The binder in this story lies across a patch of FliW, a flagellar assembly factor from Paenibacillus, where several strands form a largely hydrophobic surface edged by loops and acidic side chains. It is a 67-residue minibinder with three helices, the first of which makes most of the initial contacts.

The target sequence, which may be one domain of the protein: MIHQALQNMRIDLANSIIGFEHLKYFKLEGINEESPYAMLNSDEDEGIGFVVVSPFDTYPEYEFRINDEVLENLNIKQPEDVAVYSIVTVKQPFSKSTMNLVAPIVINVSRGEGRQVILNHTDYKINAELFPLRNGEEKTC

The starting binder: NSSQRAYLMAIAILFLIEMARREEDPREKERLKRVAREMKRELRASGLVDEDFERIIREMEEELDRL

Structure prediction before any mutation:
Amino acid sequence: MIHQALQNMRIDLANSIIGFEHLKYFKLEGINEESPYAMLNSDEDEGIGFVVVSPFDTYPEYEFRINDEVLENLNIKQPEDVAVYSIVTVKQPFSKSTMNLVAPIVINVSRGEGRQVILNHTDYKINAELFPLRNGEEKTC
Amino acid sequence: NSSQRAYLMAIAILFLIEMARREEDPREKERLKRVAREMKRELRASGLVDEDFERIIREMEEELDRL
Repeated sequence: MIHQALQNMRIDLANSIIGFEHLKYFKLEGINEESPYAMLNSDEDEGIGFVVVSPFDTYPEYEFRINDEVLENLNIKQPEDVAVYSIVTVKQPFSKSTMNLVAPIVINVSRGEGRQVILNHTDYKINAELFPLRNGEEKTC
Repeated sequence: NSSQRAYLMAIAILFLIEMARREEDPREKERLKRVAREMKRELRASGLVDEDFERIIREMEEELDRL
């Protein structure tokens, strides 16, 4: 579910979305409390939007260091200042969909300012499974 | 726009179906299935389903039938 402070807020992503650097302003729009998904929609191009999800719901141990330049630029002083989202690649069937854990979007929730950052030297995947099998689970078809 | 909201609702429904599939508690599984069915009915009743959504809606129906 998306952070309540970000509902309908215009978010300045500082032209940081890879492949869409001409777009600066976005909004996060969720559906309800039953779903962790939101649309990150461009305010500047109605044809551009991304499905995003909090990575921590799927990968509770997901962690990364935000470098000092990004912390300073976004005025992040403590962990509760930050919301993190991963862009989802929707596939058919939906259970095969993936999320990008290498390039999370980090947002200061009180300022509506954020950046997509690229994690260097990580074992995380650009195409991490949205619905991974748990330890000991067998795939049943 | 309203088309983007409908698409997001479809994604939310598909998420709930997958969570229901993985849920081991029969009572919670049935709750998730019920919520997904209710949301699917709302989406179809909205009149916002177009050809971009037909593939997604068919997936919803197939997965709910399996649960």

Every structure and outcome here is computed, and no affinity has been measured. Each design is made from the best one so far, the incumbent, and compared with it.

Is p.Ile11Phe predicted to enhance affinity, reduce it or leave it alone? Enhance it. Binder Ile11, on the first helix, rests against the target's Tyr37, Val90 and Phe94. Phenylalanine keeps those partners and also reaches Val51, Val88 and Leu130, so the larger ring probably fills a hydrophobic pocket more completely. A salt bridge between binder Arg31 and target Glu34 drops out of this model, but the design still becomes the incumbent.

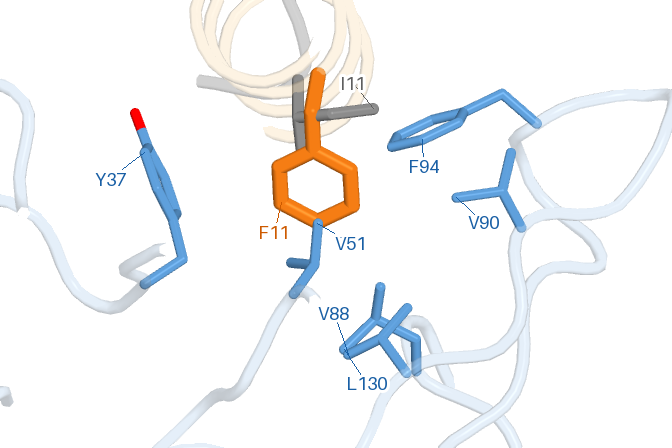
The edit p.Ile11Phe among target Tyr37, Val51, Val88, Val90, Phe94 and Leu130, with the old side chain gray, the new one orange and target residues blue. Dashes in these pictures mark polar contacts in a single prediction; the text follows the consensus of the predictions, so the two can differ.

Would p.Leu8Ala/p.Leu14Arg/p.Phe15Trp be a step backward? No, it is a predicted step forward, and all three edits stay. The binder shifts its pose. Its Ala8 still meets target Ile31 and Met39, Arg14 lies on target Phe131 where leucine lay on Phe94, and Trp15 settles along the target's stretch from Glu34 to Tyr37. Binder Arg5 also gains a salt bridge to target Glu29. With so much moving, no single edit can take the credit.

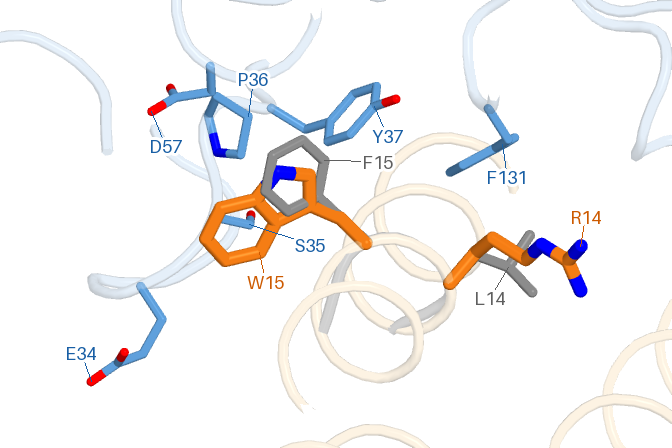
The edits p.Phe15Trp and p.Leu14Arg near target Glu34 to Tyr37, Asp57 and Phe131, with the old binder laid onto the new pose.

In what direction, if any, would p.Trp15Thr move binding? Sharply downward, by prediction. The binder's tryptophan covers target Glu34, Ser35, Pro36 and Tyr37, whereas the threonine variant cannot be placed on the target with any confidence. A small polar side chain presumably cannot replace the broad face of a ring here. Trp15 stays.

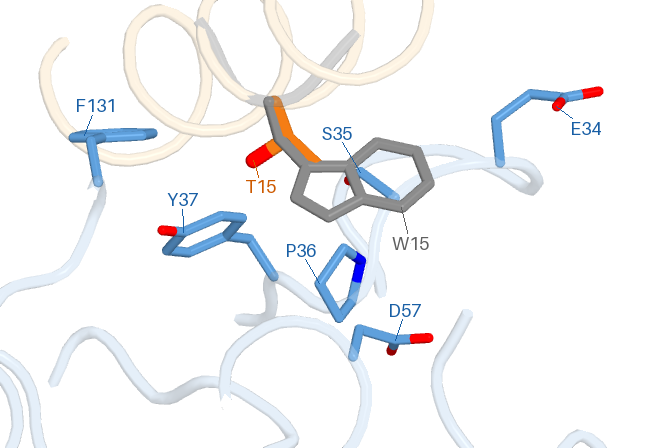
The edit p.Trp15Thr near target Glu34 to Tyr37, Asp57 and Phe131, with the variant laid onto the earlier design's pose.

Is the p.Leu16Phe variant predicted to bind more strongly? Yes, it appears to, and it takes over as incumbent. Binder Leu16 touches target Glu34, and phenylalanine extends that contact to Asn32. The ring seems to cover more of this loop, enough to outweigh the binder's Glu28 coming close to the like charge of Glu34.

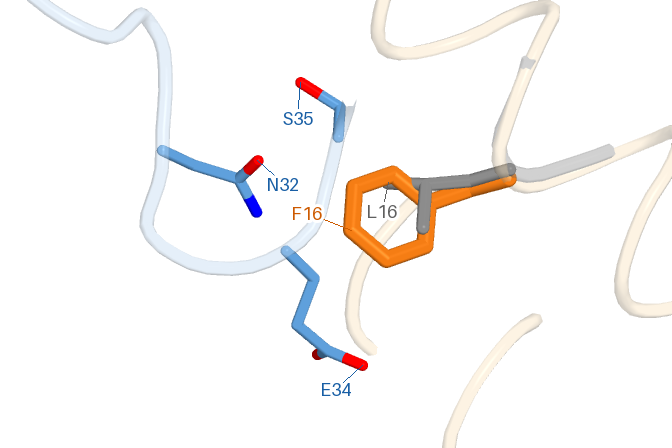
The edit p.Leu16Phe beside target Asn32, Glu34 and Ser35.

Does p.Arg31Tyr make the binder hold on any better? No, predicted binding is far worse, and the edit is dropped. In the incumbent, Arg31 reaches from the binder's second helix to form a salt bridge with target Glu34. Tyrosine has no charge to offer, and the variant has no reliable docking position. The lost pairing is a plausible cause, though an earlier design improved without that bridge, so it may not be the whole explanation.

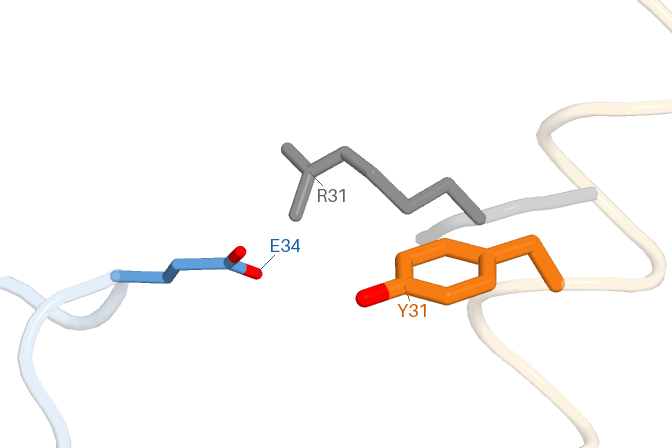
The edit p.Arg31Tyr beside target Glu34.

Does p.Gln4Leu/p.Asp52Glu/p.Phe53Ile show enhanced affinity over the incumbent? Yes, the computed affinity is enhanced, and the set is carried forward. Binder Gln4 leans on target Met39, while leucine lies across Gly49, Phe50 and Val51, a nonpolar stretch of strand that should suit it. On the binder's third helix, Glu52 keeps the aspartate's hydrogen bond to target Gln92, and neither residue at 53 makes lasting contact. Leu4 is the likeliest contributor, but it is not tested alone.

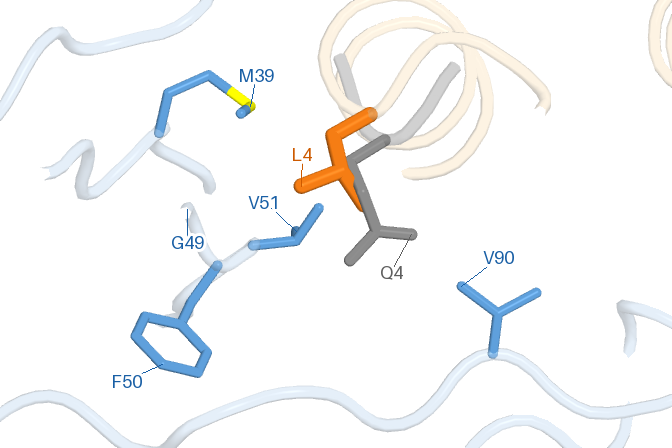
The edit p.Gln4Leu near target Met39, Gly49, Phe50, Val51 and Val90.

Where does p.Phe11Ile fall: affinity-enhancing, affinity-reducing or neutral? It is predicted to be affinity-reducing. Returning the binder to isoleucine preserves contact with target Tyr37, Phe94 and Leu130 but gives up Val51, Val88, Val90, Ser97 and Phe131. Even after the change of pose, the pocket seems to need the ring's reach, and Phe11 remains.

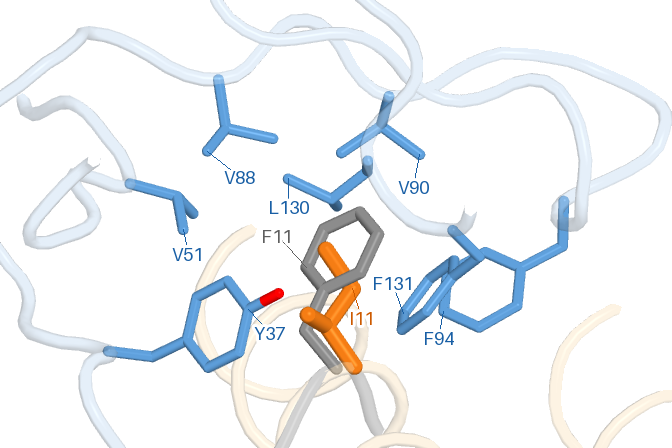
The edit p.Phe11Ile among target Tyr37, Val51, Val88, Val90, Phe94, Leu130 and Phe131.

Would p.Tyr7Leu/p.Val35Lys/p.Glu63Met set the binder back? No, it is modelled as an advance and becomes the incumbent. Binder Leu7 keeps the tyrosine's contact with target Val90 but leaves Phe94, while positions 35 and 63 only graze the target before and after. Elsewhere, binder Met9 meets target Ile31, and Arg14 gains contact with target Phe94 and a hydrogen bond to Ser95. The benefit may be indirect, since the edited residues' own contacts do not explain it.

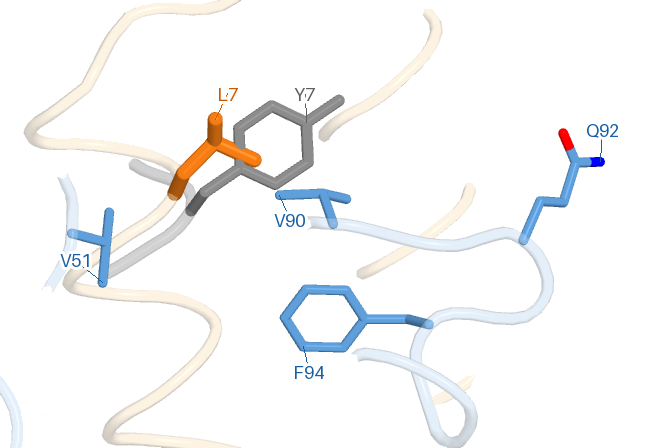
The edit p.Tyr7Leu near target Val51, Val90, Gln92 and Phe94.

Which way would p.Ala8Leu/p.Met9Val/p.Ala10Tyr push binding? A long way down in the prediction, so none of it is kept. Binder Leu8 adds target Tyr37, Ala38 and Met39 to alanine's contact with Ile31. Val9 still touches target Ile31, and Tyr10 still touches Phe94. Yet the binder's Phe11 and Arg14 both lose Phe94, and the hydrogen bond to target Ser95 goes too. Extra bulk on the first helix may be dislodging its neighbours.

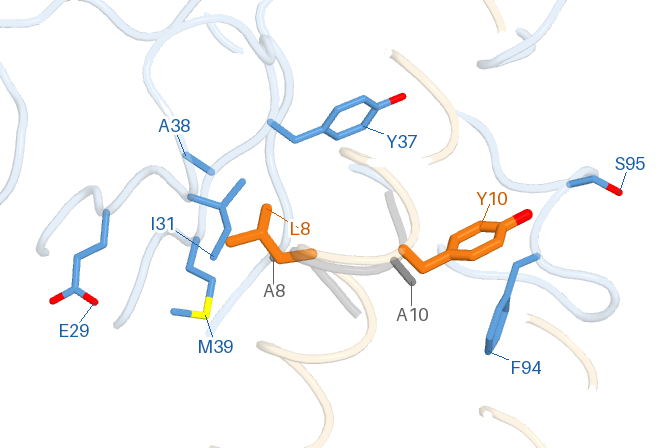
The edits p.Ala8Leu and p.Ala10Tyr near target Glu29, Ile31, Tyr37, Ala38, Met39, Phe94 and Ser95.

Is p.Trp15Leu expected to bind more tightly? No, it appears to bind much more weakly, and the incumbent stands. Binder Trp15 by now spans target Glu34 to Tyr37 and also hydrogen-bonds to Asp57. Leucine retains only Pro36 and Tyr37, and the neighbouring binder Phe16 loses target Asn32. Being hydrophobic is apparently not enough here, which points to the value of a flat ring.

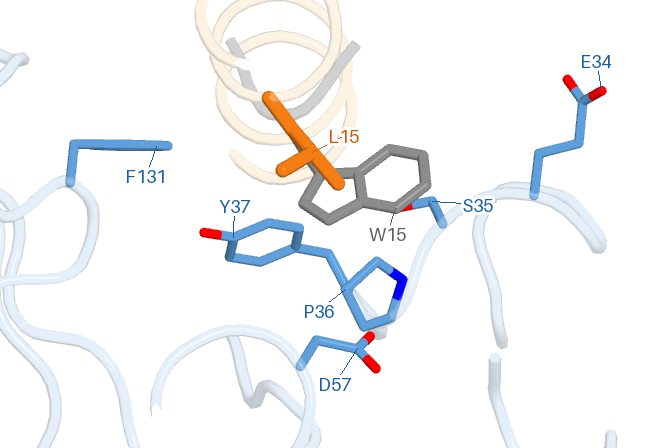
The edit p.Trp15Leu near target Glu34 to Tyr37, Asp57 and Phe131.

Does p.Leu4Glu/p.Phe16Glu/p.Glu62Pro help the binder? No, computed binding gets worse, and the design is set aside. Binder Glu4 keeps target Gly49 and Phe50 but loses leucine's contacts with Met39 and Val51. Glu16 replaces the ring on target Asn32 and Glu34 with a negative charge next to that same glutamate. Pro62 gives up only a faint touch on target Cys141, though it could disturb the third helix. Any of these might contribute.

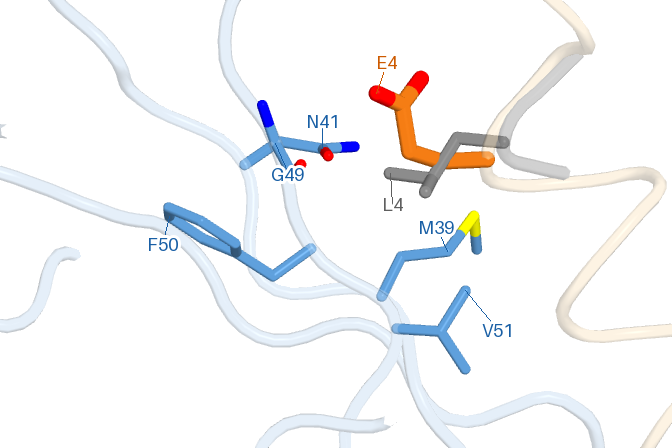
The edit p.Leu4Glu near target Met39, Asn41, Gly49, Phe50 and Val51.

Does p.Ala10Tyr/p.Glu18Pro/p.Arg55Glu improve on the incumbent's affinity? No, the predicted affinity is greatly diminished, and the edits are discarded. Binder Pro18 loses glutamate's contact with target Phe131 and may kink the first helix, while Glu55 loses arginine's slight contact with target Gln92. Tyr10 sits on target Phe94 as alanine does, but binder Arg14 again lets go of Phe94 and Ser95. That happens in both designs carrying Tyr10, which suggests crowding without proving it.

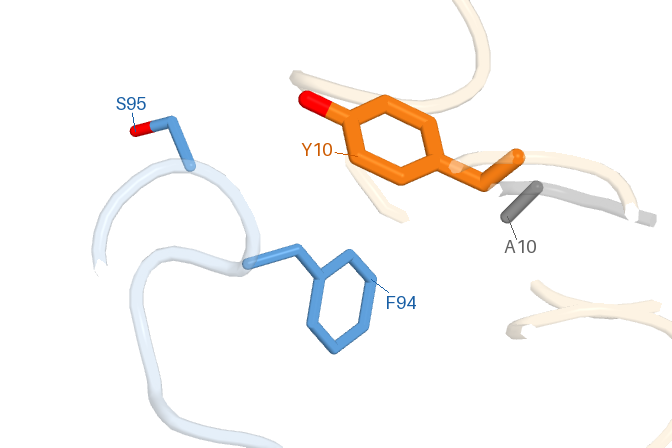
The edit p.Ala10Tyr beside target Phe94 and Ser95.

Should p.Phe11Leu/p.Arg14Phe/p.Ile56Gln count as raising affinity, lowering it or neither? Lowering it, according to the model, so the incumbent holds. Binder Leu11, like isoleucine before it, misses target Val51, Val88 and Val90. Phe14 touches target Ser95 and Phe131 but lacks arginine's hydrogen bond. Gln56 stays on target Phe94 and adds a hydrogen bond to Gln92. An underfilled pocket at 11 would fit the earlier results, although the other edits may share the blame.

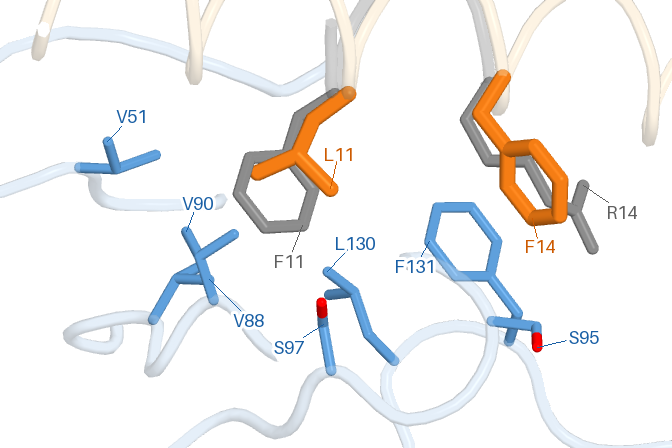
The edits p.Phe11Leu and p.Arg14Phe near target Val51, Val88, Val90, Ser95, Ser97, Leu130 and Phe131.

Would p.Leu4Val/p.Arg14Leu/p.Met39Leu lose ground? No, the prediction is more like standing still, and the incumbent is retained. Binder Val4 keeps target Met39, Gly49 and Phe50 but falls short of Val51. Leu14 lies against target Phe94, Ser95 and Phe131 without the arginine's hydrogen bond, suggesting that bond is dispensable. The binder's own Met39 rests on target Ile31 and Asn32, whereas leucine only brushes Ile31. These trims look tolerable together.

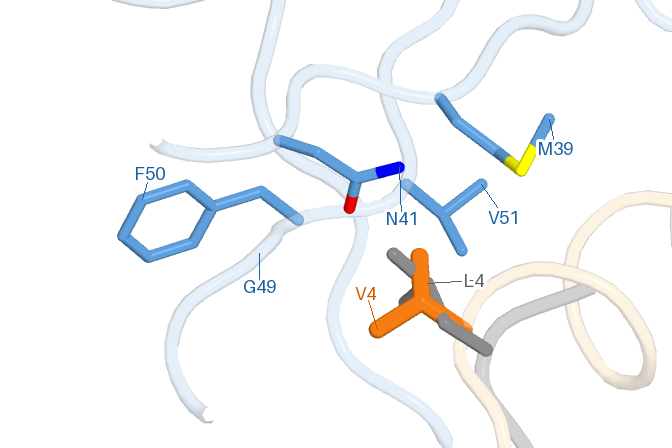
The edit p.Leu4Val near target Met39, Asn41, Gly49, Phe50 and Val51.

Where would p.Arg5Val/p.Arg31Met/p.Lys35Tyr take binding? Steeply downward, the model says, and the design goes no further. The incumbent's Arg5 pairs with target Glu29 and rests on Met39, its Arg31 pairs with target Glu34, and its Lys35 hovers by that same loop. With all three positive charges removed, no dependable pose emerges. This acidic edge of the target probably favors basic partners, though their separate roles cannot be untangled here.

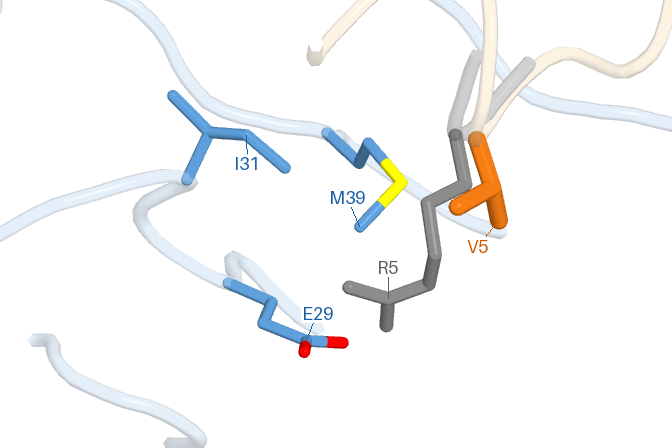
The edit p.Arg5Val near target Glu29, Ile31 and Met39, with the variant laid onto the earlier design's pose.

Is p.Leu4Val/p.Trp15His/p.Met39Leu predicted to be the stronger binder? No, it appears comparable, and the incumbent stays. Binder Val4 again loses target Val51, and Leu39 keeps target Ile31 but not Asn32. His15 touches only target Pro36 and Tyr37, with no hydrogen bond to Asp57. Leucine has those same partners and fares far worse, so the contacts alone do not explain the difference. A flat aromatic ring may be what counts, with the caveat that histidine arrives alongside other edits.

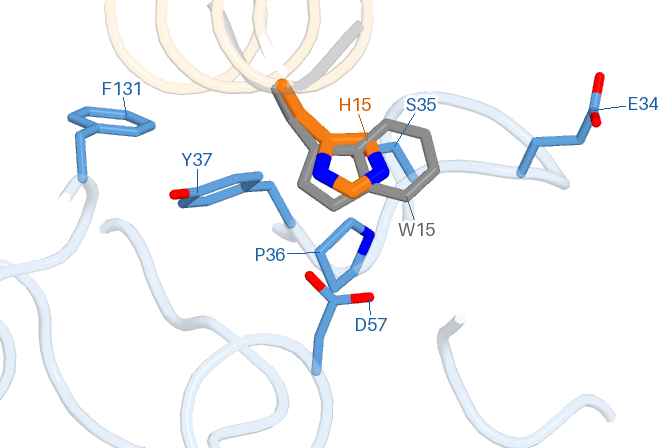
The edit p.Trp15His near target Glu34 to Tyr37, Asp57 and Phe131.

Does p.Phe11Glu/p.Arg31Tyr/p.Glu59Leu make for better binding? No, it is predicted to bind far worse, with no trustworthy pose, and is not kept. The binder trades its pocket-filling Phe11 for a charge, loses Arg31's bridge to target Glu34, and gives up Glu59's hydrogen bonds to target Phe94 and Ser95. Burying a glutamate should be costly, but p.Arg31Tyr is already severely damaging alone, so the other edits' effects are hidden.

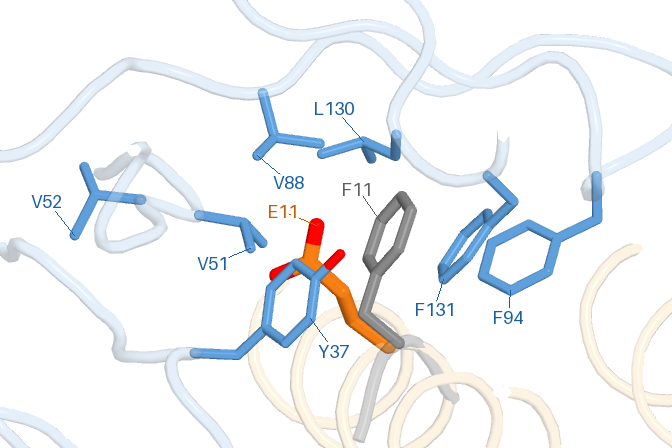
The edit p.Phe11Glu among target Tyr37, Val51, Val52, Val88, Phe94, Leu130 and Phe131, with the variant laid onto the earlier design's pose.

The best design overall is the one completed by p.Tyr7Leu/p.Val35Lys/p.Glu63Met. It has a confidently modelled interface and is predicted to bind far better than the starting binder.

Its sequence: NSSLRALAMAFAIRWFIEMARREEDPREKERLKRKAREMKRELRASGLVDEEIERIIREMEEMLDRL

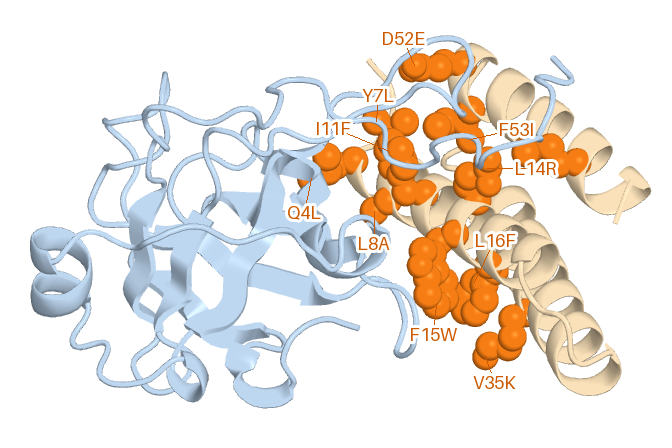
The final complex, with the target pale blue, the binder pale orange and the side chains that differ from the start shown as orange spheres.

For this face of FliW, the predictions favor a helix anchored by aromatic rings. Binder position 11 does best with phenylalanine, which reaches the target's Val51, Val88 and Val90 as well as Tyr37, Phe94 and Leu130. Position 15 wants a ring against target Pro36 and Tyr37, either tryptophan or possibly histidine, and position 16 prefers phenylalanine to leucine over target Asn32 and Glu34. Around these, the models favor leucine or valine at binder position 4 and arginine at 31 facing target Glu34, with weaker evidence for Arg5 facing Glu29. Position 14 seems to accept arginine or leucine.

The predictions argue against smaller aliphatic side chains at binder position 11, threonine or leucine at 15, and tyrosine at 31. More tentatively, since these are tried only in combination, they also discourage added bulk at 8 and 10, glutamate at 4, 11 or 16, and proline within the helices.